Designing a small protein binder for an Actinomycetes thioesterase

The target is a thioesterase from Actinomycetes, perhaps one domain of the full protein. Thioesterases are enzymes that cleave thioester bonds.

Target sequence: MARHTYRCPLRWADMDAYGHVNNVAFLRYLEEARIDFMFRLAPGEGDASFKGGSVVARHEIDYRHQLKHRHSPVDIDLWVTKIRAASAVLAYEVKDDDLVYARASTVIVPFDFKANRPRRLTDEETAFLEKYREDEA

The binder is a small protein of 89 residues, built from strands and a long helix.

Starting design: GITVITFVDRDDNEVTIITIWFDSNGEVLAIRIYTRIDRPDGSWTEVETVFPGYPPEDADIYKEIYDEILEQARDRARERARDRDRDRN

This is the structural model for those sequences.
Amino acid sequence: MARHTYRCPLRWADMDAYGHVNNVAFLRYLEEARIDFMFRLAPGEGDASFKGGSVVARHEIDYRHQLKHRHSPVDIDLWVTKIRAASAVLAYEVKDDDLVYARASTVIVPFDFKANRPRRLTDEETAFLEKYREDEA
Amino acid sequence: GITVITFVDRDDNEVTIITIWFDSNGEVLAIRIYTRIDRPDGSWTEVETVFPGYPPEDADIYKEIYDEILEQARDRARERARDRDRDRN
Repeated sequence: MARHTYRCPLRWADMDAYGHVNNVAFLRYLEEARIDFMFRLAPGEGDASFKGGSVVARHEIDYRHQLKHRHSPVDIDLWVTKIRAASAVLAYEVKDDDLVYARASTVIVPFDFKANRPRRLTDEETAFLEKYREDEA
Repeated sequence: GITVITFVDRDDNEVTIITIWFDSNGEVLAIRIYTRIDRPDGSWTEVETVFPGYPPEDADIYKEIYDEILEQARDRARERARDRDRDRN
């Protein structure tokens, strides 16, 4: 199955005093990859789609190696490890050719913000997520 | 108003913070659980989980979300147990 790759530019403003990406910036980088996946690639329009919103029910990050500033982007691979009726689990690797800097997972919940409640994934959304599914190792 | 209660639990290399939000009727609006686990090699893991409060008419959909959150937490607990066993043996 396929992984989605988001090429994430490193911003100088995201560096700590030692020139390494701070942990809060890692969270923002993962969010950018998720938005690219759910808003740009995923199907649907309006409130009954991912563009209508979702919430993060659980987020786990393993910080493995410090990432130094550089002009070339880092790659963020994103795939799906589980699909439920009202949630999905996304997995991430922040990497380049040399290292995996961080690994993460996110339990996302499609959400109806007008009704202020979770909603079920549509069949179209489920089919989209299936294209990127890899079973957990 | 909203009432907020926070609990902190600290063990050797692990810190857990639980935050609970209540509405004016005393009903749970949300529970946040944050954990940080530090390892000897300098790597660490952060986990954040939010359990939303739920009205009874939505109980089935919230139960499915809770079950997935619990499954992820159980998988992690089993992984920690295997790591401790390898370190001892």

How does the starting design sit? Its fourth strand runs alongside a target strand: the backbones of binder Trp44, Glu46, Glu48 and Val50 hydrogen-bond with target Tyr63, Ile61, His59 and Ala57. On the third strand, binder Arg39 forms a salt bridge with target Asp62. The helix lies across a mixed surface. Binder Ile61, Tyr62 and Ile65 cover target Pro118, with Ile65 also touching Val109, while binder Glu68 and Glu71 pair with basic target residues and binder Arg76 pairs with target Glu60.

Nothing here was measured in a laboratory: the structures are computed, and each effect is called from a structure prediction model's own judgement of the interface. Each candidate is compared with the working design, which changes only when a candidate is predicted to do better.

1. Can I order Glu64→Asp, on the binder's helix, without worrying about losing binding? Result: Yes, predicted binding holds about steady, and the working design stays as it is. Glu64 lies against target Arg84, Ala85 and Ala86 and hydrogen-bonds to the backbone of both alanines. Asp64 keeps the packing and the Ala86 bond, and swaps the Ala85 bond for one to Ser87. The likely reason is that the shorter acid still finds polar partners here.

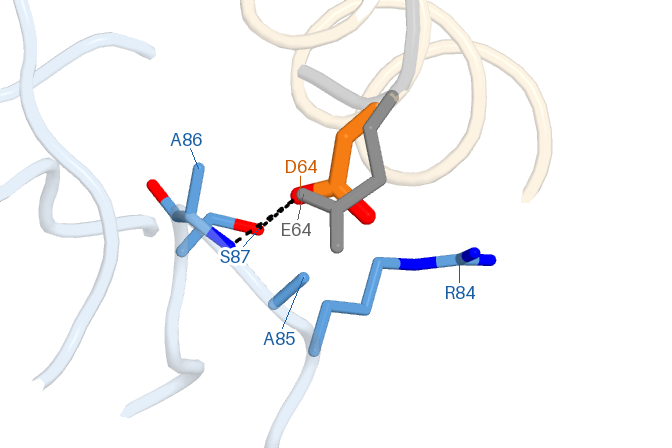
Close-up of Glu64→Asp, with the old side chain gray, the new one orange and target residues Arg84, Ala85, Ala86 and Ser87 blue. Here and below, any dashes link polar atoms that lie close in one sampled model; a bond that most other predictions lack is treated as absent in the text.

2. Would you please tell me where the Thr35→Glu candidate, changed on the third strand, stands relative to the working design? Result: Far ahead, by prediction, so Glu35 is carried forward. Neither Thr35 nor Glu35 has a steady contact with the target. Elsewhere, binder Arg76 now packs against target Glu60, while binder Thr45 stops doing so. These small shifts do not explain so large a gain.

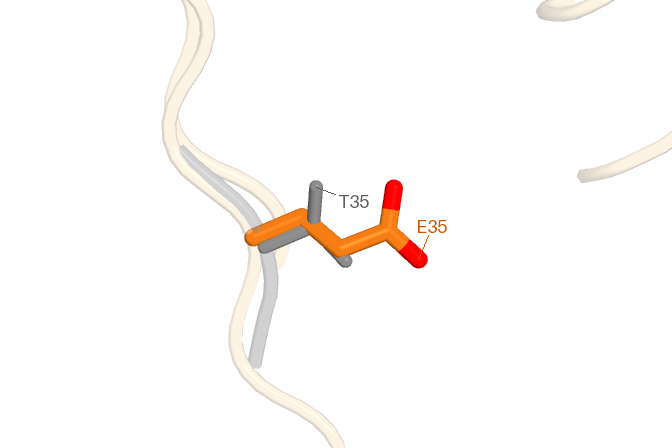
Close-up of Thr35→Glu, where no target residue is close enough to be drawn.

3. True or false: compared with the working design, Tyr62→Ile on the helix changes binding very little? Result: False; binding is predicted to deteriorate, and Tyr62 stays. Tyr62 rests against target Pro118, and Ile62 has no steady contact. Binder Ile61 gains target Arg120, and binder Glu64 gains hydrogen bonds to Ser87, without making up the difference. An aromatic ring probably suits the proline better than a smaller aliphatic chain.

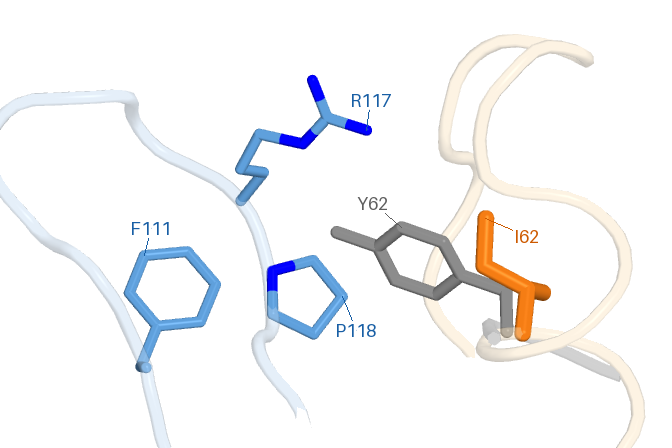
Close-up of Tyr62→Ile, with target residues Phe111, Arg117 and Pro118.

4. Would you expect Val47→Met, in the middle of the fourth strand, to destabilise the complex? Result: Yes, the complex is predicted to be less stable, and Val47 is kept. Both side chains pack against target Glu60, so the listed contacts do not account for the loss. One possibility is that the longer, more flexible methionine is harder to accommodate than compact valine.

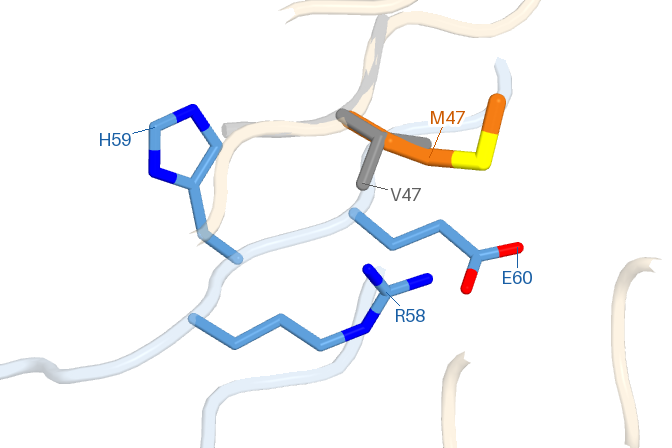
Close-up of Val47→Met, with target residues Arg58, His59 and Glu60.

5. Does Glu46→Asp, also on the fourth strand, bring about stronger binding than that of the working design? Result: No, predicted binding weakens, and Glu46 remains. Glu46 pairs through its backbone with target Ile61, while its side chain packs against target Tyr63 and hydrogen-bonds to it. Asp46 keeps the backbone pairing and the packing but loses the side-chain bond. The shorter acid probably reaches the tyrosine less well.

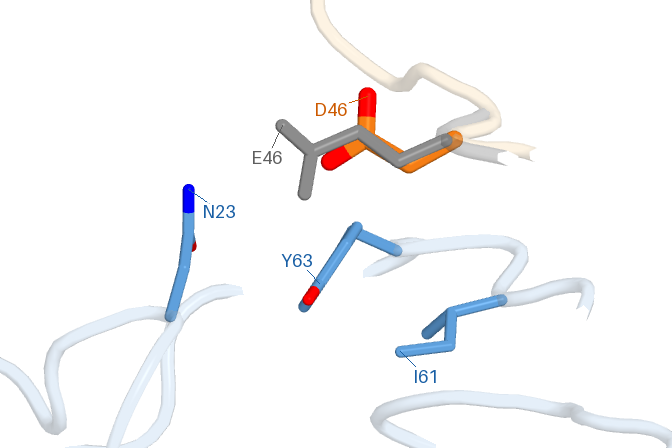
Close-up of Glu46→Asp, with target residues Asn23, Ile61 and Tyr63.

6. Is the pair Trp44→Tyr, on the fourth strand, and Ile61→Val, at the start of the helix, something I'd regret ordering? Result: Probably; predicted binding gets far worse, and neither mutation is kept. Tyr44 still packs against target Tyr63 and pairs with its backbone, and it trades Trp44's packing on target Asn23 for a hydrogen bond. Val61 holds on to target Pro118 but loses Ala86 and Arg119. Reduced nonpolar cover from the smaller valine may contribute, though the pair cannot be separated here.

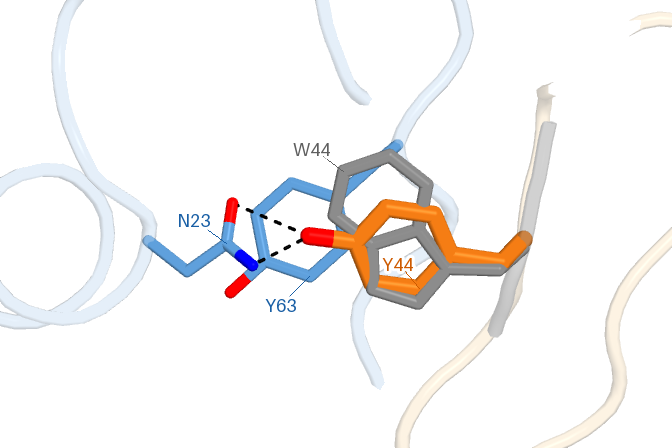
Close-up of Trp44→Tyr, with target residues Asn23 and Tyr63.

7. Can I order Val47→Leu together with Arg76→Lys, on the helix, without worrying about losing binding? Result: No, binding is predicted to drop sharply, and both original residues stay. Val47 packs against target Glu60, and Arg76 both packs against that glutamate and forms a salt bridge with it. The model cannot place either replacement reliably, so no new contacts can be read. Lys76 keeps the positive charge, so charge alone does not explain the loss, and the two mutations' shares are unknown.

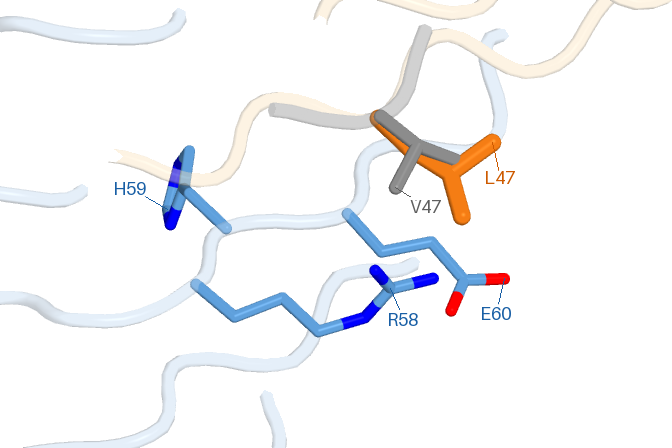
Close-up of Val47→Leu, with target residues Arg58, His59 and Glu60.

8. Where does the candidate carrying Ile65→Val and Glu71→Lys, both on the helix, stand relative to the working design? Result: Far behind, by prediction, and neither mutation is adopted. Ile65 covers target Val109 and Pro118; Val65 keeps only Val109. Glu71 forms salt bridges with target Lys82 and Arg84, and Lys71 has no steady contact. Placing a positive charge near two others is a likely part of the problem, but the pair was tested together.

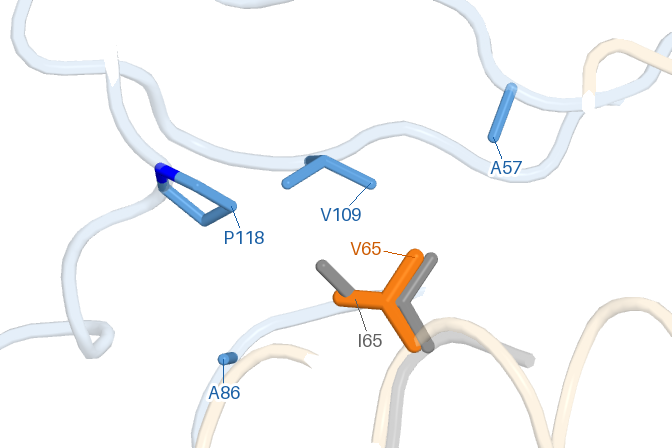
Close-up of Ile65→Val, with target residues Ala57, Ala86, Val109 and Pro118.

9. True or false: compared with the working design, Val47→His plus Ile65→Trp changes binding very little? Result: False; binding is predicted to deteriorate greatly, and both residues revert. Val47 touches target Glu60, and Ile65 packs against target Val109 and Pro118. Neither His47 nor Trp65 is placed with confidence. The much larger tryptophan may not fit where isoleucine does, but the contacts cannot confirm this or divide the blame.

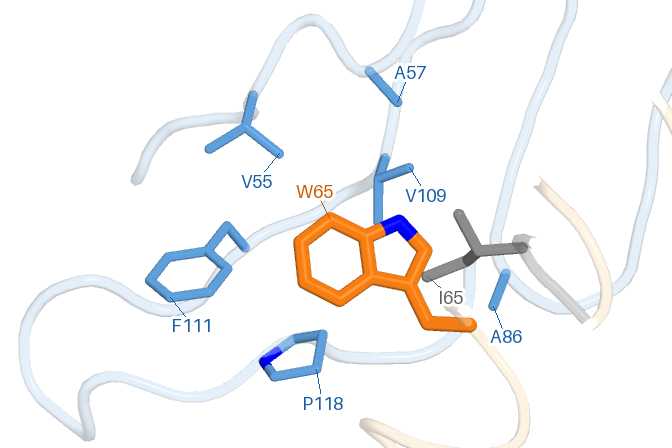
Close-up of Ile65→Trp, with target residues Val55, Ala57, Ala86, Val109, Phe111 and Pro118.

10. Would you expect Tyr62→Trp with Glu64→Tyr, two neighbours on the helix, to destabilise the complex? Result: Yes, strongly so by prediction, and the working design is unchanged. Trp62 keeps target Pro118 and adds Phe111. Tyr64, however, retains only Ala85, losing Glu64's packing on target Arg84 and Ala86 and its hydrogen bond to the backbone of Ala85. Removing a negative charge from an arginine-rich area may be costly, though the pair hides each share.

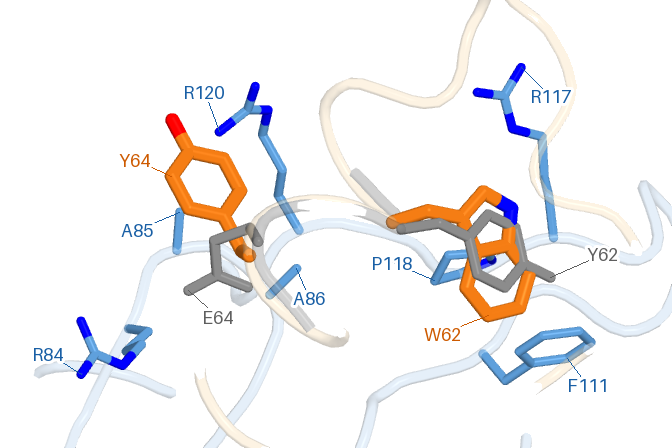
Close-up of Glu64→Tyr and Tyr62→Trp, with target residues Arg84, Ala85, Ala86, Phe111, Arg117, Pro118 and Arg120.

11. Does Val47→Arg, alone on the fourth strand, bring about stronger binding than that of the working design? Result: No, predicted binding weakens greatly, and Val47 stays. Valine packs against target Glu60, whereas the model finds no reliable placement for Arg47. An acidic neighbour might seem to invite arginine, but a long, charged chain probably suits this spot poorly.

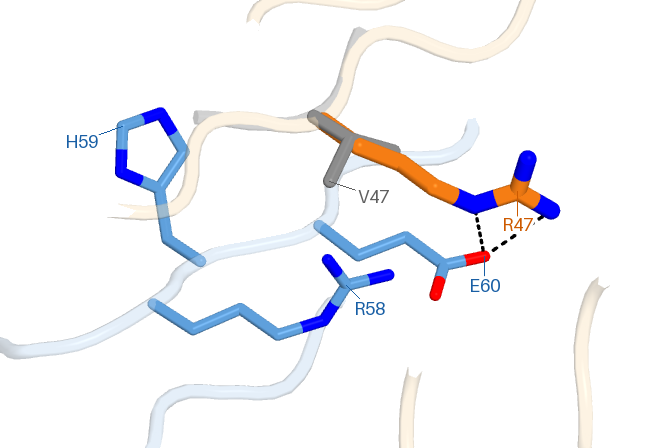
Close-up of Val47→Arg, with target residues Arg58, His59 and Glu60.

12. Is Asp75→His, far along the helix, something I'd regret ordering? Result: Not really; predicted binding is about unchanged, and Asp75 is retained. Asp75 only grazes target Lys82, and His75 only grazes target Glu136. With so little contact on either side of the swap, a small effect is reasonable.

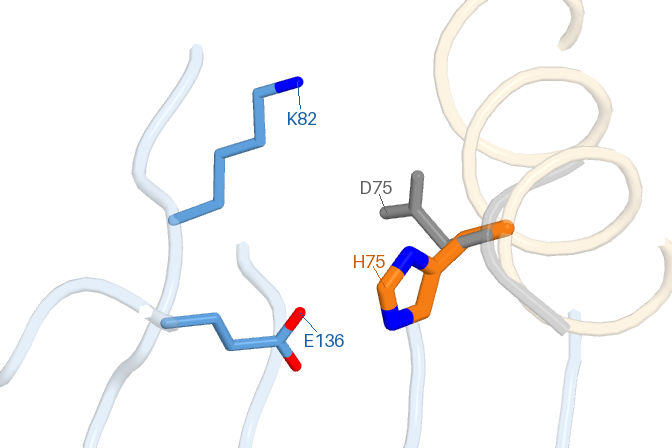
Close-up of Asp75→His, with target residues Lys82 and Glu136.

13. Can I order Glu57→Asp, in the loop before the helix, without worrying about losing binding? Result: No, binding is predicted to drop, and Glu57 stays. Glu57 has no steady contact, while Asp57 forms a salt bridge with target Arg117. Meanwhile binder Ile61 loses target Ala86 and Arg119 and gains Arg120. That disturbed packing may offset the new charge pair, but the contacts leave the result only partly explained.

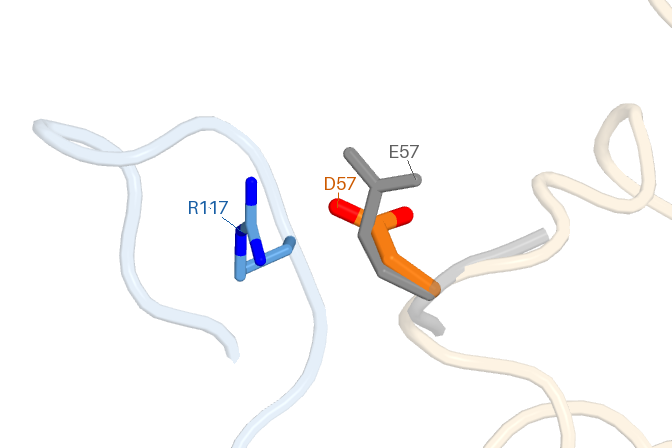
Close-up of Glu57→Asp, with target residue Arg117.

14. Where does the candidate with Trp44→Tyr, on the fourth strand, and Glu68→Thr, on the helix, stand relative to the working design? Result: Ahead, by prediction, so Tyr44 and Thr68 both join Glu35. Tyr44 replaces packing on target Asn23 with a hydrogen bond and keeps its contacts with Tyr63. Thr68 gives up Glu68's salt bridges to target Lys82 and Arg84 and its packing on Val89, but keeps Val107, packs against Ser87 and hydrogen-bonds to Arg84 and Ser87. A small side chain that is part polar, part nonpolar may suit this mixed patch, though the gain belongs to the pair.

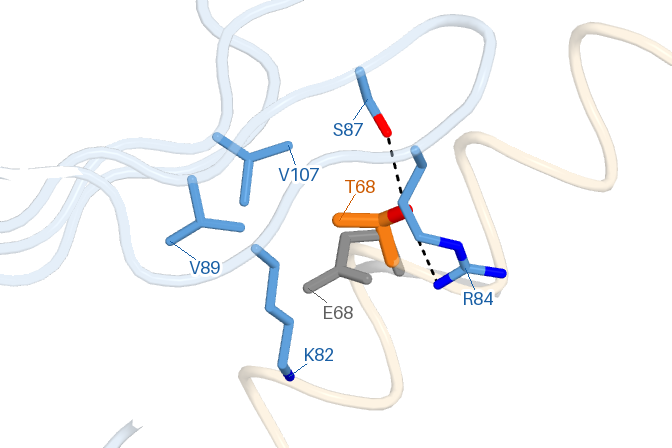
Close-up of Glu68→Thr, with target residues Lys82, Arg84, Ser87, Val89 and Val107.

15. True or false: compared with the working design, Asp58→Gln, in the loop before the helix, changes binding very little? Result: False; binding is predicted to improve, and Gln58 is carried forward. Asp58 forms a salt bridge with target Arg117; Gln58 makes only marginal contact with Asn116, Arg117 and Pro118. Binder Thr45 also loses its packing on target Asp62, and binder Glu64 its bond to the Ala86 backbone. The contacts do not explain the gain.

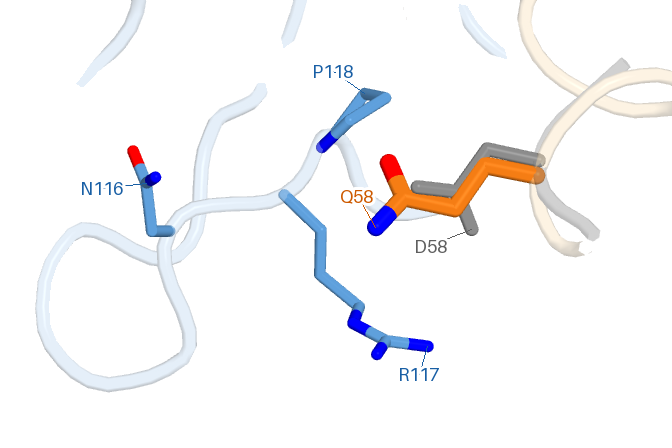
Close-up of Asp58→Gln, with target residues Asn116, Arg117 and Pro118.

16. Would you expect Glu64→Asp, now tried in the updated working design, to destabilise the complex? Result: Yes, by a wide margin in the prediction, and Glu64 stays. Glu64 now forms a salt bridge with target Arg120. Asp64 loses it, turning instead to Arg84, Ala85, Ala86 and Ser87 with several hydrogen bonds, while binder Ile61 loses Ala86 and Arg119. The shorter acid probably cannot hold Arg120 as well, a cost absent when this mutation was first tried, before that salt bridge existed.

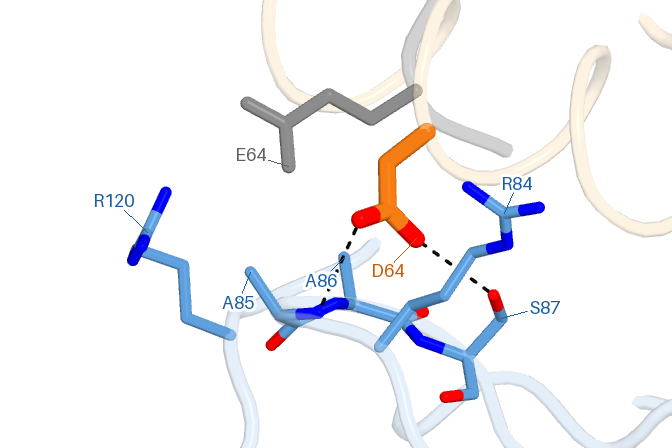
Close-up of Glu64→Asp, with target residues Arg84, Ala85, Ala86, Ser87 and Arg120.

17. Does Ile61→Val with Asp85→Glu, at opposite ends of the helix, bring about stronger binding than that of the working design? Result: No, predicted binding weakens, and neither mutation is kept. Ile61 packs against target Ala86, Pro118, Arg119 and Arg120; Val61 keeps only Pro118. Residue 85 has no steady contact in either form. The smaller valine's lost cover is the likelier cause, though the pair was not split.

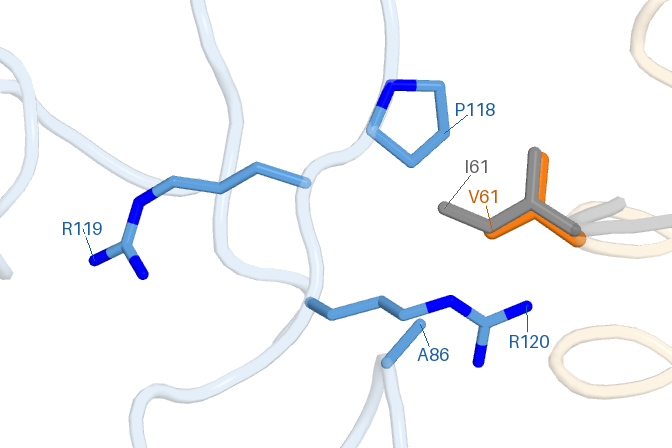
Close-up of Ile61→Val, with target residues Ala86, Pro118, Arg119 and Arg120.

18. Is Glu64→Asp combined with Asp75→Glu, both on the helix, something I'd regret ordering? Result: Probably; predicted binding gets far worse, and the working design stands. Asp64 again gives up target Arg120 for the Arg84 to Ser87 stretch. Asp75 forms a salt bridge with target Lys82, which Glu75 lacks. Glu64→Asp alone was already predicted to be far worse in this same design, so it may account for much of the loss; the share of Asp75→Glu is unknown.

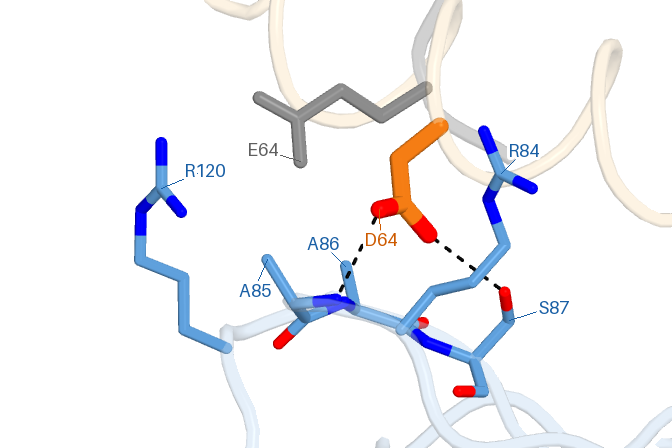
Close-up of Glu64→Asp, with target residues Arg84, Ala85, Ala86, Ser87 and Arg120.

Which design finishes as the overall best? It is the starting design with Thr35→Glu, Trp44→Tyr, Asp58→Gln and Glu68→Thr, predicted to be far better than the start.

Final design: GITVITFVDRDDNEVTIITIWFDSNGEVLAIRIYERIDRPDGSYTEVETVFPGYPPEQADIYKEIYDTILEQARDRARERARDRDRDRN

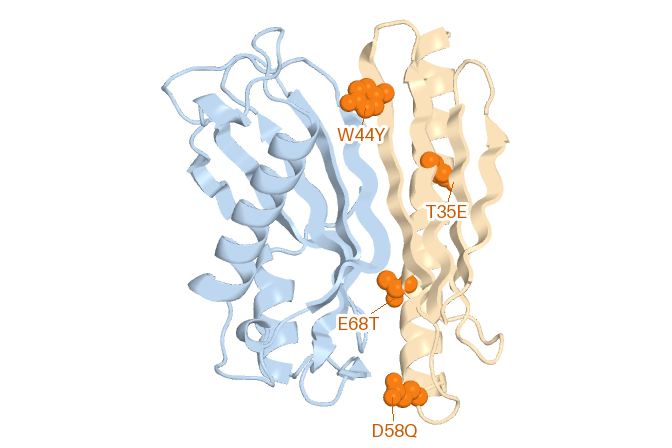
The whole final complex, with the target pale blue, the binder pale orange and the side chains that differ from the start as orange spheres.

What does this target want from a binder? The predictions favor a strand that pairs with target residues 57 to 63, as binder residues 44 to 50 do. Within it, position 47 favors compact valine: methionine and arginine each lose alone, and leucine and histidine lose in pairs. Position 46 favors glutamate over aspartate, and tyrosine works at 44 in the final design.

On the helix, the predictions favor nonpolar cover at 61 and 65 and an aromatic at 62, facing target Ala86, Val109 and Pro118. Isoleucine at 61 looks better than valine, though both tests were paired; the evidence at 65 is also only from pairs. Acids suit the basic target residues: glutamate at 64 for Arg120, and probably glutamate at 71 for Lys82 and Arg84. Arginine at 76 answers target Glu60. Threonine at 68 shows that a salt bridge can be given up without predicted harm, at least alongside Tyr44.

What is best avoided? Long or charged side chains at 47, loss of the aromatic at 62, and shortening Glu64 once it holds Arg120. Adding a salt bridge is no guarantee either, as Glu57→Asp shows. The gains from Glu35 and Gln58 are worth keeping, but their contacts do not reveal why they help.